User: The chemical problem here is a helical surface that is greasy and charged at once. YgaB family protein, from Bacillus alveayuensis, offers a strip of hydrophobic side chains lined with acidic ones, so a binder has to cover the grease without leaving the charges unanswered. The binder is a nanobody, and both chains are numbered sequentially from their first residue.
Target sequence: MQSRFDQLVREQLATMEKLLFIQGEMERCQQLQTLLQDDEMIQEVESQISEMRQQLHNIQKTFERQTEEVIKTYQLEHI
Starting nanobody: DVQLVESGGGLVQPGGSLRLSCAASESTINFAVMAWYRQGPGEQRELVAVILLGGRIAYADSVKGRFTISRDNAKNMVYLLMSNLRPEDTAVYYCNRDPNGPWGQGTQVTVSS

Co-folded model of the target and the binder:
Amino acid sequence: MQSRFDQLVREQLATMEKLLFIQGEMERCQQLQTLLQDDEMIQEVESQISEMRQQLHNIQKTFERQTEEVIKTYQLEHI
Amino acid sequence: DVQLVESGGGLVQPGGSLRLSCAASESTINFAVMAWYRQGPGEQRELVAVILLGGRIAYADSVKGRFTISRDNAKNMVYLLMSNLRPEDTAVYYCNRDPNGPWGQGTQVTVSS
Repeated sequence: MQSRFDQLVREQLATMEKLLFIQGEMERCQQLQTLLQDDEMIQEVESQISEMRQQLHNIQKTFERQTEEVIKTYQLEHI
Repeated sequence: DVQLVESGGGLVQPGGSLRLSCAASESTINFAVMAWYRQGPGEQRELVAVILLGGRIAYADSVKGRFTISRDNAKNMVYLLMSNLRPEDTAVYYCNRDPNGPWGQGTQVTVSS
């Protein structure tokens, strides 16, 4: 069984991987926007970017909370 | 880098159908935004279809109702099913995830009357 600290670090790393994936995909969608001519494509891509921005905001908050827990757990386990 | 290889092009008569395939060298295209582009003789490359996160799909007006983009994540494949083809669909077709490149060799589709 993993320690509480190890579990929190693994969760934090998973959150970082999600963050990096969504950031990369948002950047690619923003680059795609320069090529769009069709109104429906424009609307779908803009909606996707808006959803990604919200996901990034939520993931960043989760990462911040996880960072606080990792620090607290490290301090408790290394008295 | 992911390598993307297009295939499935060929010569067809107007009204015909083809299925293009985009094979990825790695699973990194799974769940990612993927698109099909085409470039006709002497023309700029244009976007024809995109599959977005969560499976949302959009098409250029010129192909709407005739082309279908899809993906098979188990096989690392993205497809473009083209039906009711017209001479103006003649182009080299490319798949890509990064619109700044790099670009593959593409697959030639020729619709001759």
How does the starting design meet this surface?

Expert: Mostly through CDR2, with help from the other loops and the framework. Binder Leu52 and Leu53 lie against the target's helices, Leu53 reaching Phe21 and Met52. Arg56 forms salt bridges with target Glu44 and Glu51, while Ala58 sits on Met41 and Glu44. In CDR1, the backbone of Val33 hydrogen-bonds to Glu25. In CDR3, Arg97 pairs with Glu25, and Pro99 covers Gln31 and Leu32. From the framework, Lys64 pairs with Glu40. All of this, and every effect discussed below, comes from a structural model: plausible predictions that no experiment has checked.

User: Is it true, as my colleague thinks, that the Leu53 to Gln variant binds the target more poorly than this starting design? I would value your opinion.

Expert: No, predicted binding is comparable, so Leu53 stays in the running best. In CDR2, Leu53 packs against Phe21, Glu25, Gln48 and Met52, and its backbone hydrogen-bonds to Gln48. Gln53 keeps that backbone bond and the packing on Gln48 and Met52, and adds side-chain hydrogen bonds to Gln48 and Gln55, but it gives up Phe21 and Glu25. The new polar contacts may roughly repay the lost hydrophobic ones.

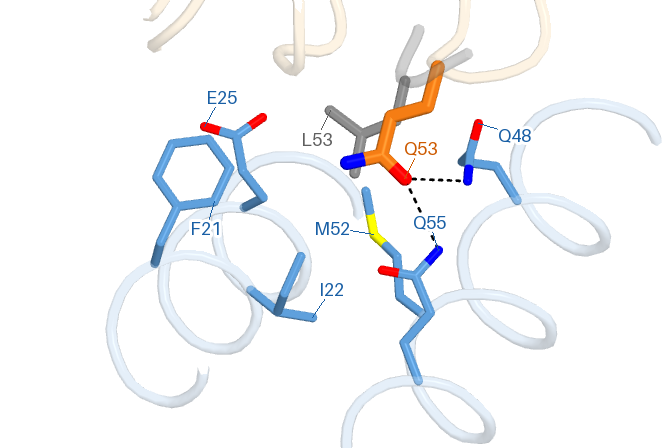
Leu53 to Gln beside target residues Phe21, Gln48, Met52 and Gln55, with the old side chain gray, the new one orange and the target's residues blue. Only one of the repeated predictions is pictured each time, with dashes for its possible hydrogen bonds; the description keeps to bonds found in a majority of the models.

User: What happens to predicted binding if we go with Ala32 to Gly together with Asp98 to Ser?

Expert: It improves, and both replacements are carried forward. Position 32, in CDR1, only grazes Phe21 and Glu25 before and after. In CDR3, Asp98 has just slight contact with Arg28 and Gln31, whereas Ser98 hydrogen-bonds to Gln31, and neighboring Pro99 now reaches Leu35 as well. Some packing by Val33 and Leu53 is lost. The new hydrogen bond may help, but the two replacements arrive together, so neither can be credited alone.

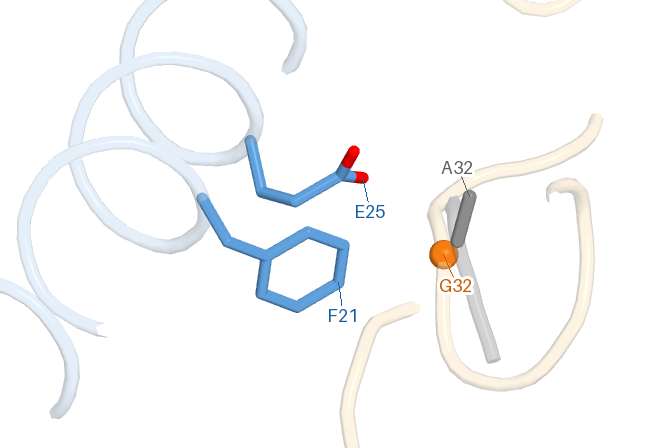
Ala32 to Gly, near target residues Phe21 and Glu25.

User: Is the Pro99 to Ile variant worth synthesizing if my goal is tighter binding?

Expert: No, it is predicted to bind far worse, and Pro99 is kept. Ile99 still packs on the same target residues as Pro99 in CDR3: Gln31, Leu32 and Leu35. The losses lie elsewhere: the hydrogen bond from Ser98 to Gln31 and the one from the backbone of framework residue Asp61 to Asp38. Those may contribute, but they hardly seem enough to account for so large a drop.

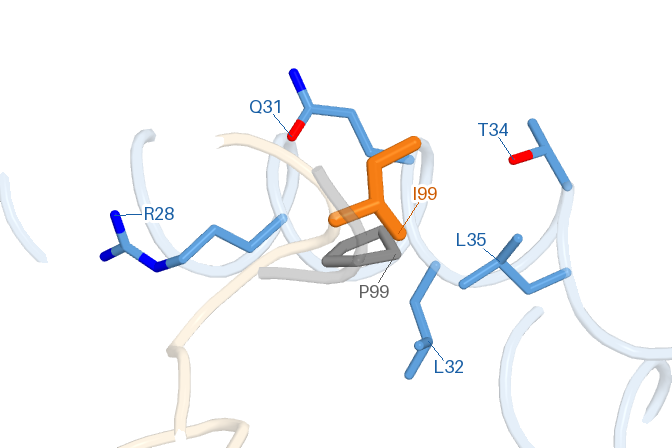
Pro99 to Ile, near target residues Gln31, Leu32 and Leu35.

User: How would predicted binding shift if the binder took on Gly32 to Asn and Arg56 to Gln?

Expert: It would likely weaken, so the running best keeps Gly32 and Arg56. The modelled binder also settles in a shifted position. In CDR1, Asn32 gains a backbone hydrogen bond to Glu25, but Val33 loses its own bond to that residue. In CDR2, Arg56 bridges Glu44 and Glu51; Gln56 packs on Met41 and Glu44 instead. Gln carries no charge, so it cannot replace those salt bridges, a plausible part of the loss, though the two replacements are not separated here.

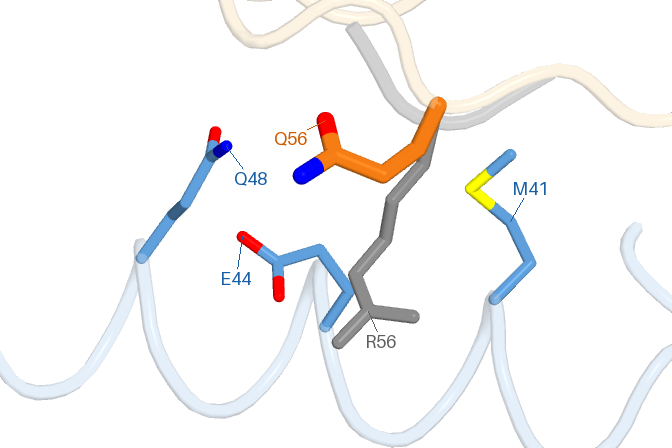
Arg56 to Gln, near target residues Met41, Glu44 and Gln48, with the old binder laid onto the new pose.

User: Does the pair Leu52 to Ser and Leu53 to Tyr bring about stronger predicted binding than that of the running best?

Expert: No, binding is predicted to weaken greatly, and both leucines remain. Leu52 packs on Glu44, Val45 and Gln48; Ser52 holds on to Glu44 alone. Leu53 covers Phe21 and Met52 and hydrogen-bonds to Gln48 through its backbone, while Tyr53 merely brushes Gln48. The binder shifts, and Arg56 loses its salt bridge with Glu51. Serine is small and polar, so lost hydrophobic cover is a likely factor, but the pair does not show which replacement costs more.

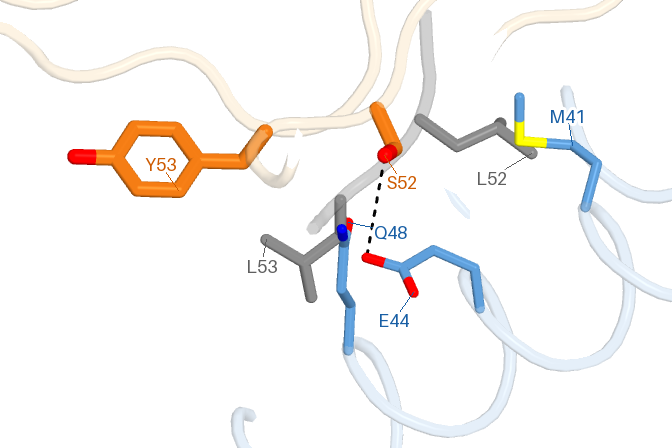
Leu52 to Ser and Leu53 to Tyr, near target residues Met41, Glu44 and Gln48, with the old binder laid onto the new pose.

User: If the Arg56 to Glu variant were made, would it be expected to lose grip on the target?

Expert: Yes, its grip is predicted to loosen, so Arg56 stays. This replacement is tested alone. Arg56 forms salt bridges with Glu44 and Glu51 and packs on Gln48. Glu56 hydrogen-bonds to Gln48 but lies close to Glu44 with the same negative charge. Repulsion in place of attraction is the probable reason. Nearby, Leu52 no longer packs on Glu44, and Leu53 loses its backbone hydrogen bond to Gln48.

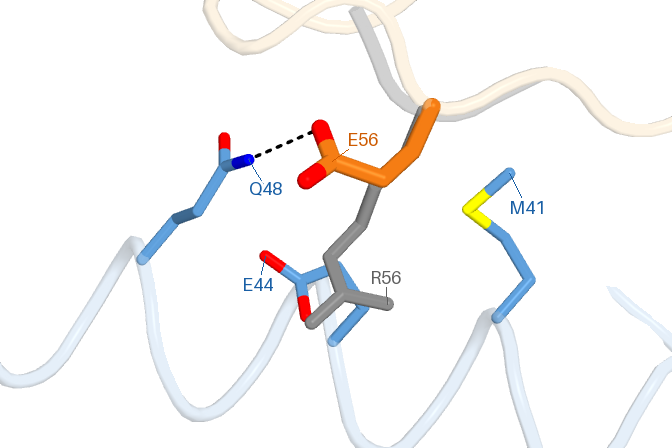
Arg56 to Glu, near target residues Met41, Glu44 and Gln48, with the old binder laid onto the new pose.

User: My colleague also expects the variant with Ala58 to Lys and Pro99 to Val to bind more poorly than the running best. Is that right?

Expert: Yes, the prediction agrees with your colleague: binding is far weaker, and neither replacement is adopted. In the running best, Ala58 in CDR2 sits against Met41 and Glu44, and Pro99 covers Gln31, Leu32 and Leu35. For the variant, the model finds no arrangement it can trust, so there are no new contacts to interpret. A long, charged lysine may suit the small space at 58 badly, but the result belongs to the pair.

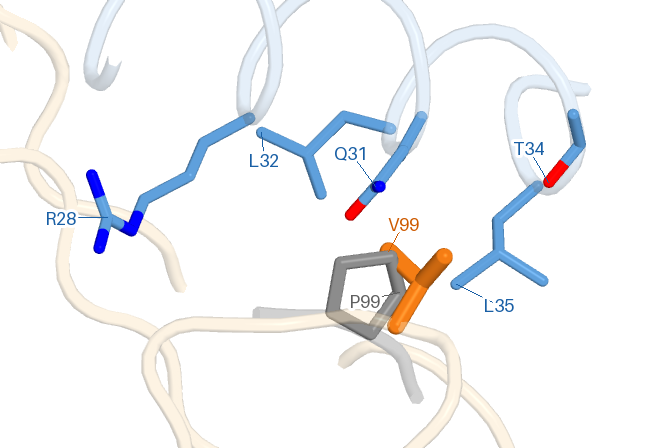
Pro99 to Val, one of this variant's two replacements, near target residues Gln31, Leu32 and Leu35.

User: What happens to predicted binding with Ala58 to Gly alone?

Expert: It gets much weaker, and Ala58 is retained. The running best has alanine's methyl group against Met41 and Glu44; Gly58 has no side chain and keeps only a slight contact with Met41. The lost packing probably matters, although the size of the drop is surprising for so small a change. Glycine's extra backbone flexibility could add to it, but the contacts cannot show that.

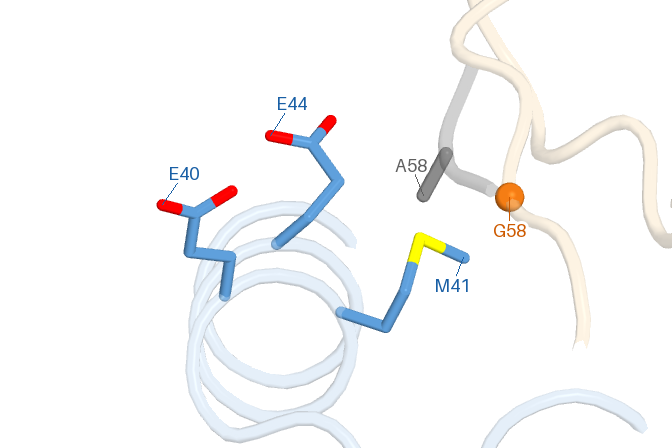
Ala58 to Gly, near target residues Glu40, Met41 and Glu44.

User: Is the Leu53 to Ala variant worth synthesizing if I want tighter binding?

Expert: Probably not; predicted binding looks about the same, and Leu53 remains. Leu53 packs on Phe21 and Met52 and has its backbone hydrogen bond to Gln48. Ala53, much smaller, has only faint contact with Gln48. The binder shifts: Val33 now packs on Cys29, Val50 on Leu32 and Leu52 on Met41, while Arg56 loses its salt bridge with Glu51. The new hydrophobic contacts may offset what is lost.

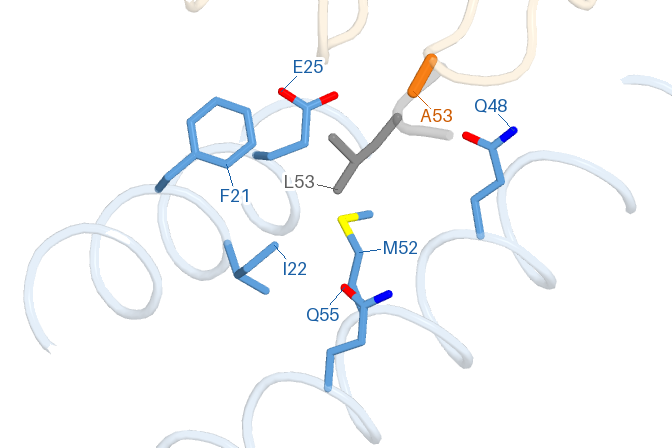
Leu53 to Ala, near target residues Phe21, Gln48 and Met52.

User: How would predicted binding shift if the binder took on Gly54 to Leu and Arg56 to Lys?

Expert: It would probably weaken a great deal, so Gly54 and Arg56 both stay. Gly54, also in CDR2, has no steady contact with the target; Leu54 packs on Gln48 and Glu51. Lys56 keeps the positive charge but only packs on Glu44, without arginine's modelled salt bridges to Glu44 and Glu51. The backbone hydrogen bonds from Leu53 to Gln48 and from Asp61 to Asp38 also go. Losing the salt bridges may hurt, but the bulkier residue at 54 could be just as responsible.

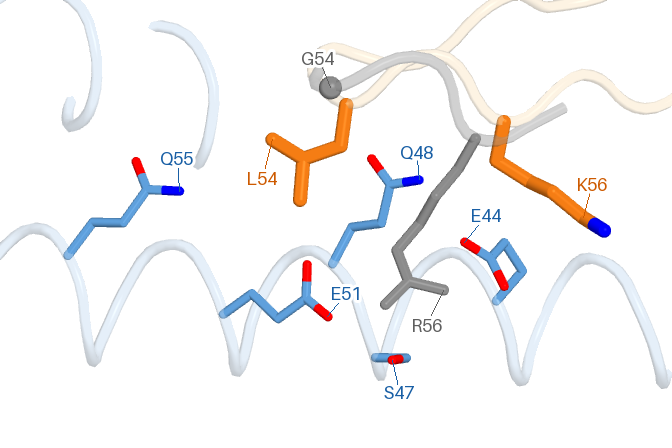
Gly54 to Leu and Arg56 to Lys, near target residues Glu44, Gln48 and Glu51.

User: Does combining Phe31 to Val with Leu52 to Ser bring about stronger predicted binding than that of the running best?

Expert: No, the prediction is far weaker binding, and the running best is unchanged. In CDR1, Phe31 touches Phe21 lightly, and Val31 instead comes just within reach of Glu25. In CDR2, Ser52 packs on Met41 and Glu44 but gives up Val45 and Gln48, which Leu52 covers. The binder shifts, costing Leu53 its packing on Phe21 and Val33 its backbone hydrogen bond to Glu25. Less hydrophobic cover at 52 may contribute, but this pair does not isolate it.

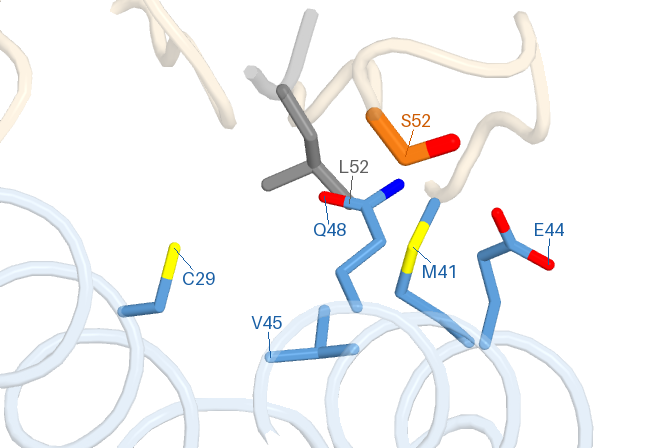
Leu52 to Ser, one of this variant's two replacements, near target residues Met41, Glu44, Val45 and Gln48.

User: If a variant with Gly54 to Leu and Tyr59 to Leu were made, would it be expected to lose grip on the target?

Expert: Yes, its grip is predicted to loosen severely, and neither replacement is kept. Leu54 again packs on Gln48 and Glu51, where Gly54 has no steady contact. Tyr59, at the end of CDR2, lightly touches Asp38, Glu40 and Met41, but Leu59 has no lasting contact. Leu52 and Ala58 also stop packing on Glu44. A hydrophobic leucine offers nothing to the acidic residues near 59, which may be part of the cost; the share due to each replacement is unknown.

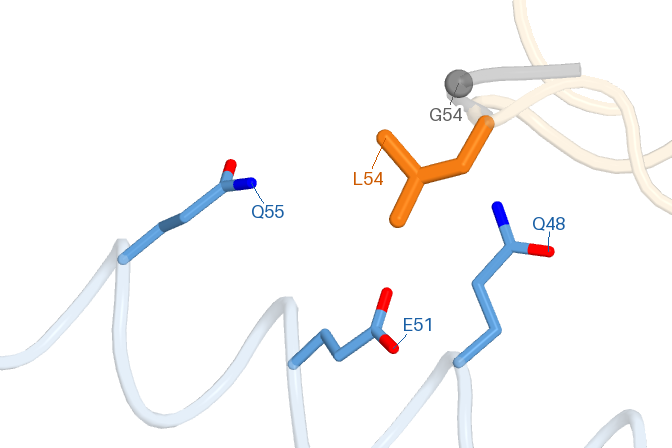
Gly54 to Leu, one of this variant's two replacements, near target residues Gln48 and Glu51.

User: Is my colleague right that the variant carrying Val33 to Ile and Leu52 to Pro binds the target more poorly than the running best?

Expert: Yes, much more poorly by prediction, so Val33 and Leu52 remain. Val33 supplies the backbone hydrogen bond to Glu25, and Leu52 packs on Glu44, Val45 and Gln48. The model does not settle on a dependable placement for the variant, leaving the new side chains' contacts unknown. Proline restricts the backbone and could disturb CDR2, but that is only an inference, and the pair hides each replacement's own effect.

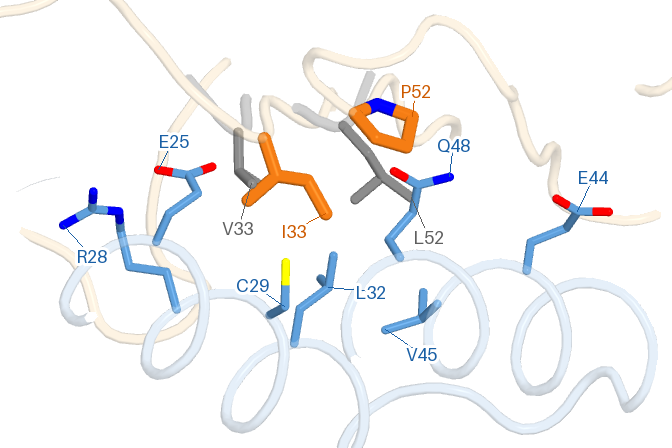
Val33 to Ile and Leu52 to Pro, near target residues Glu25, Glu44, Val45 and Gln48.

User: What happens to predicted binding if we go with Asn30 to Gly?

Expert: Nothing much; it is roughly unchanged, and Asn30 stays. This CDR1 residue sits at the rim of the interface, where asparagine has only marginal contact with Phe21 and glycine has none that lasts. With so little at stake before the replacement, a flat result is unsurprising.

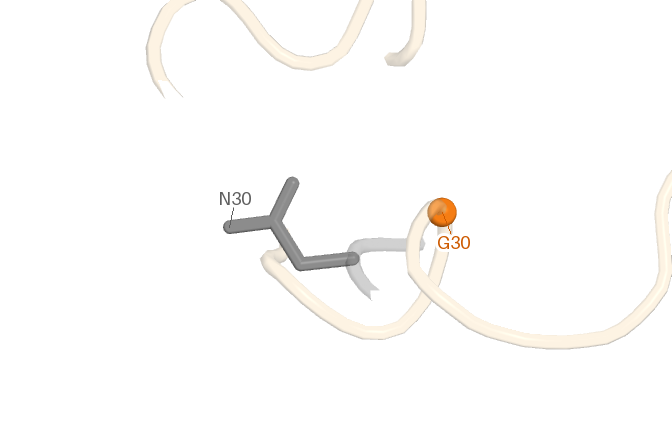
Asn30 to Gly in CDR1, where no target residue is close enough to be drawn.

User: Is the Tyr59 to Arg variant worth synthesizing if my goal is tighter binding?

Expert: Yes, it is likely worth it: predicted binding improves, and Arg59 joins the running best. Tyr59 has only light contact with Asp38, Glu40 and Met41. Arg59 makes a backbone hydrogen bond to Glu40, and its positive charge probably suits this acidic patch better than a neutral tyrosine does. Elsewhere, Leu53 packs on Glu25 and Gln48 again, and Arg56 on Glu44.

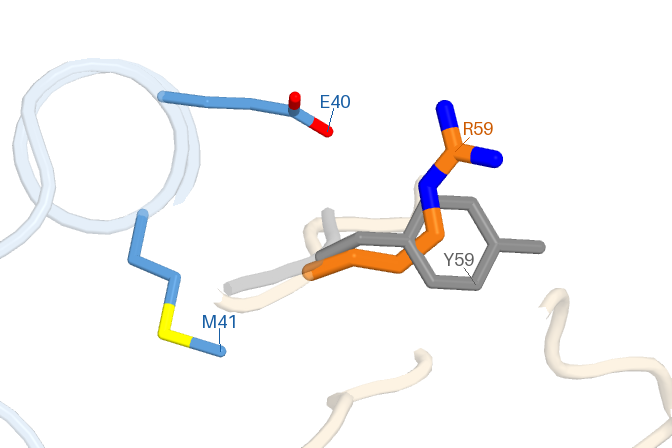
Tyr59 to Arg, near target residues Glu40 and Met41.

User: How would predicted binding shift if the binder now took on Ile57 to Asn and Pro99 to Ile?

Expert: It would probably strengthen, and both replacements are carried forward. Position 57, in CDR2, stays at the fringe of Glu40 and Glu44 with either residue. Ile99 covers the same Gln31, Leu32 and Leu35 as Pro99. Val50 now packs on Leu32, although Ser98 loses its hydrogen bond to Gln31. Ile99 alone fared far worse earlier, when position 59 was still tyrosine and 57 still isoleucine. The setting may therefore matter, but the contacts do not explain the reversal.

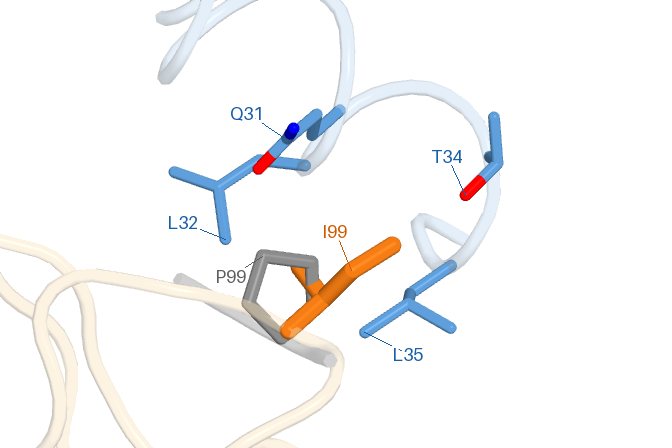
Pro99 to Ile, one of this variant's two replacements, near target residues Gln31, Leu32 and Leu35.

User: Does Ala58 to Leu bring about stronger predicted binding than that of the running best?

Expert: No, binding is predicted to weaken sharply, and Ala58 stays. Alanine now packs on Glu40, Met41 and Glu44; Leu58 keeps Met41 and Glu44 but not Glu40. Around it, Val33 loses Arg28, Leu47 loses Met41 and Leu52 loses Val45. Leucine is probably too bulky here, pushing its neighbors out of good contact.

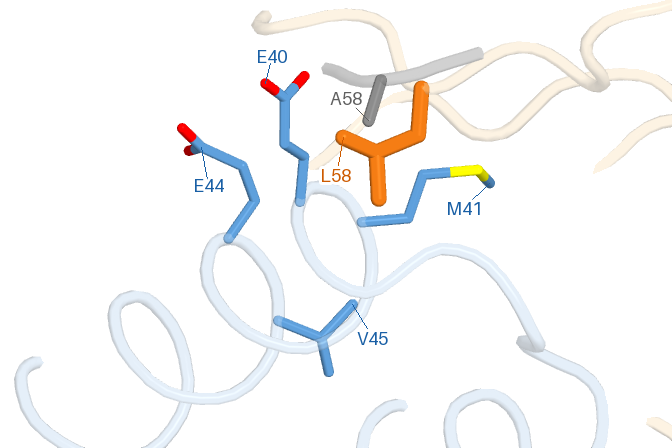
Ala58 to Leu, near target residues Glu40, Met41 and Glu44.

User: If the Ile99 to Val variant were made, would it be expected to lose grip on the target?

Expert: No, its predicted grip stays about the same, and Ile99 is kept. Valine, one carbon smaller and still hydrophobic, packs on the same Gln31, Leu32 and Leu35. In this setting, either branched side chain seems to cover the patch adequately.

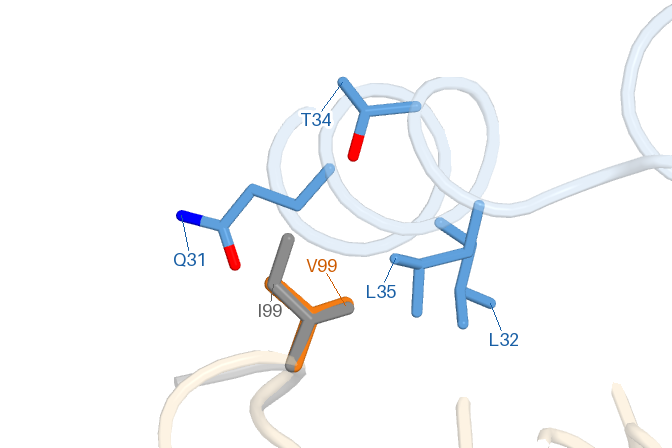
Ile99 to Val, near target residues Gln31, Leu32 and Leu35.

User: Which design stands as the overall best, and how does it compare with the start?

Expert: It is the one carrying Ala32 to Gly, Ile57 to Asn, Tyr59 to Arg, Asp98 to Ser and Pro99 to Ile, and it is predicted to bind far better than the start. In its modelled interface, Arg59 now forms a salt bridge with Glu40, alongside Lys64.
Final design: DVQLVESGGGLVQPGGSLRLSCAASESTINFGVMAWYRQGPGEQRELVAVILLGGRNARADSVKGRFTISRDNAKNMVYLLMSNLRPEDTAVYYCNRSINGPWGQGTQVTVSS

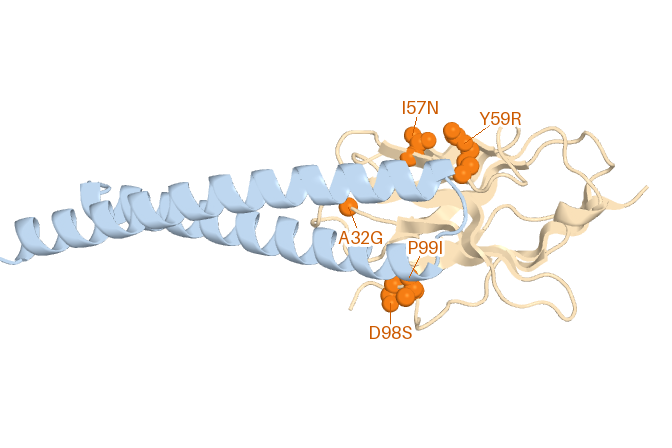
The whole final complex, with the target pale blue, the binder pale orange, and the side chains that differ from the start shown as orange spheres.

User: What, then, does this target want from a binder?

Expert: The predictions favor a CDR2 that combines hydrophobic cover with positive charge. At 56, arginine answers Glu44 and Glu51; glutamate alone weakens binding, and glutamine and lysine appear only in losing pairs. At 59, arginine suits the acidic patch around Glu40. Position 58 wants alanine, since both glycine and leucine fare far worse on their own.

Leucine at 52 looks valuable against Glu44, Val45 and Gln48, though serine and proline there were tried only alongside other replacements. Position 53 is more forgiving: glutamine and alanine each match leucine. At 99, a hydrophobic residue covers Leu32 and Leu35, but isoleucine's value seems to depend on the rest of the binder. In CDR1, the backbone of Val33 engages Glu25, while position 30 matters little.

What to avoid, by these predictions, is negative charge facing Glu44 and any change of size at 58. Leucine at 54 deserves caution too, since both pairs containing it do badly, though it was never tested alone.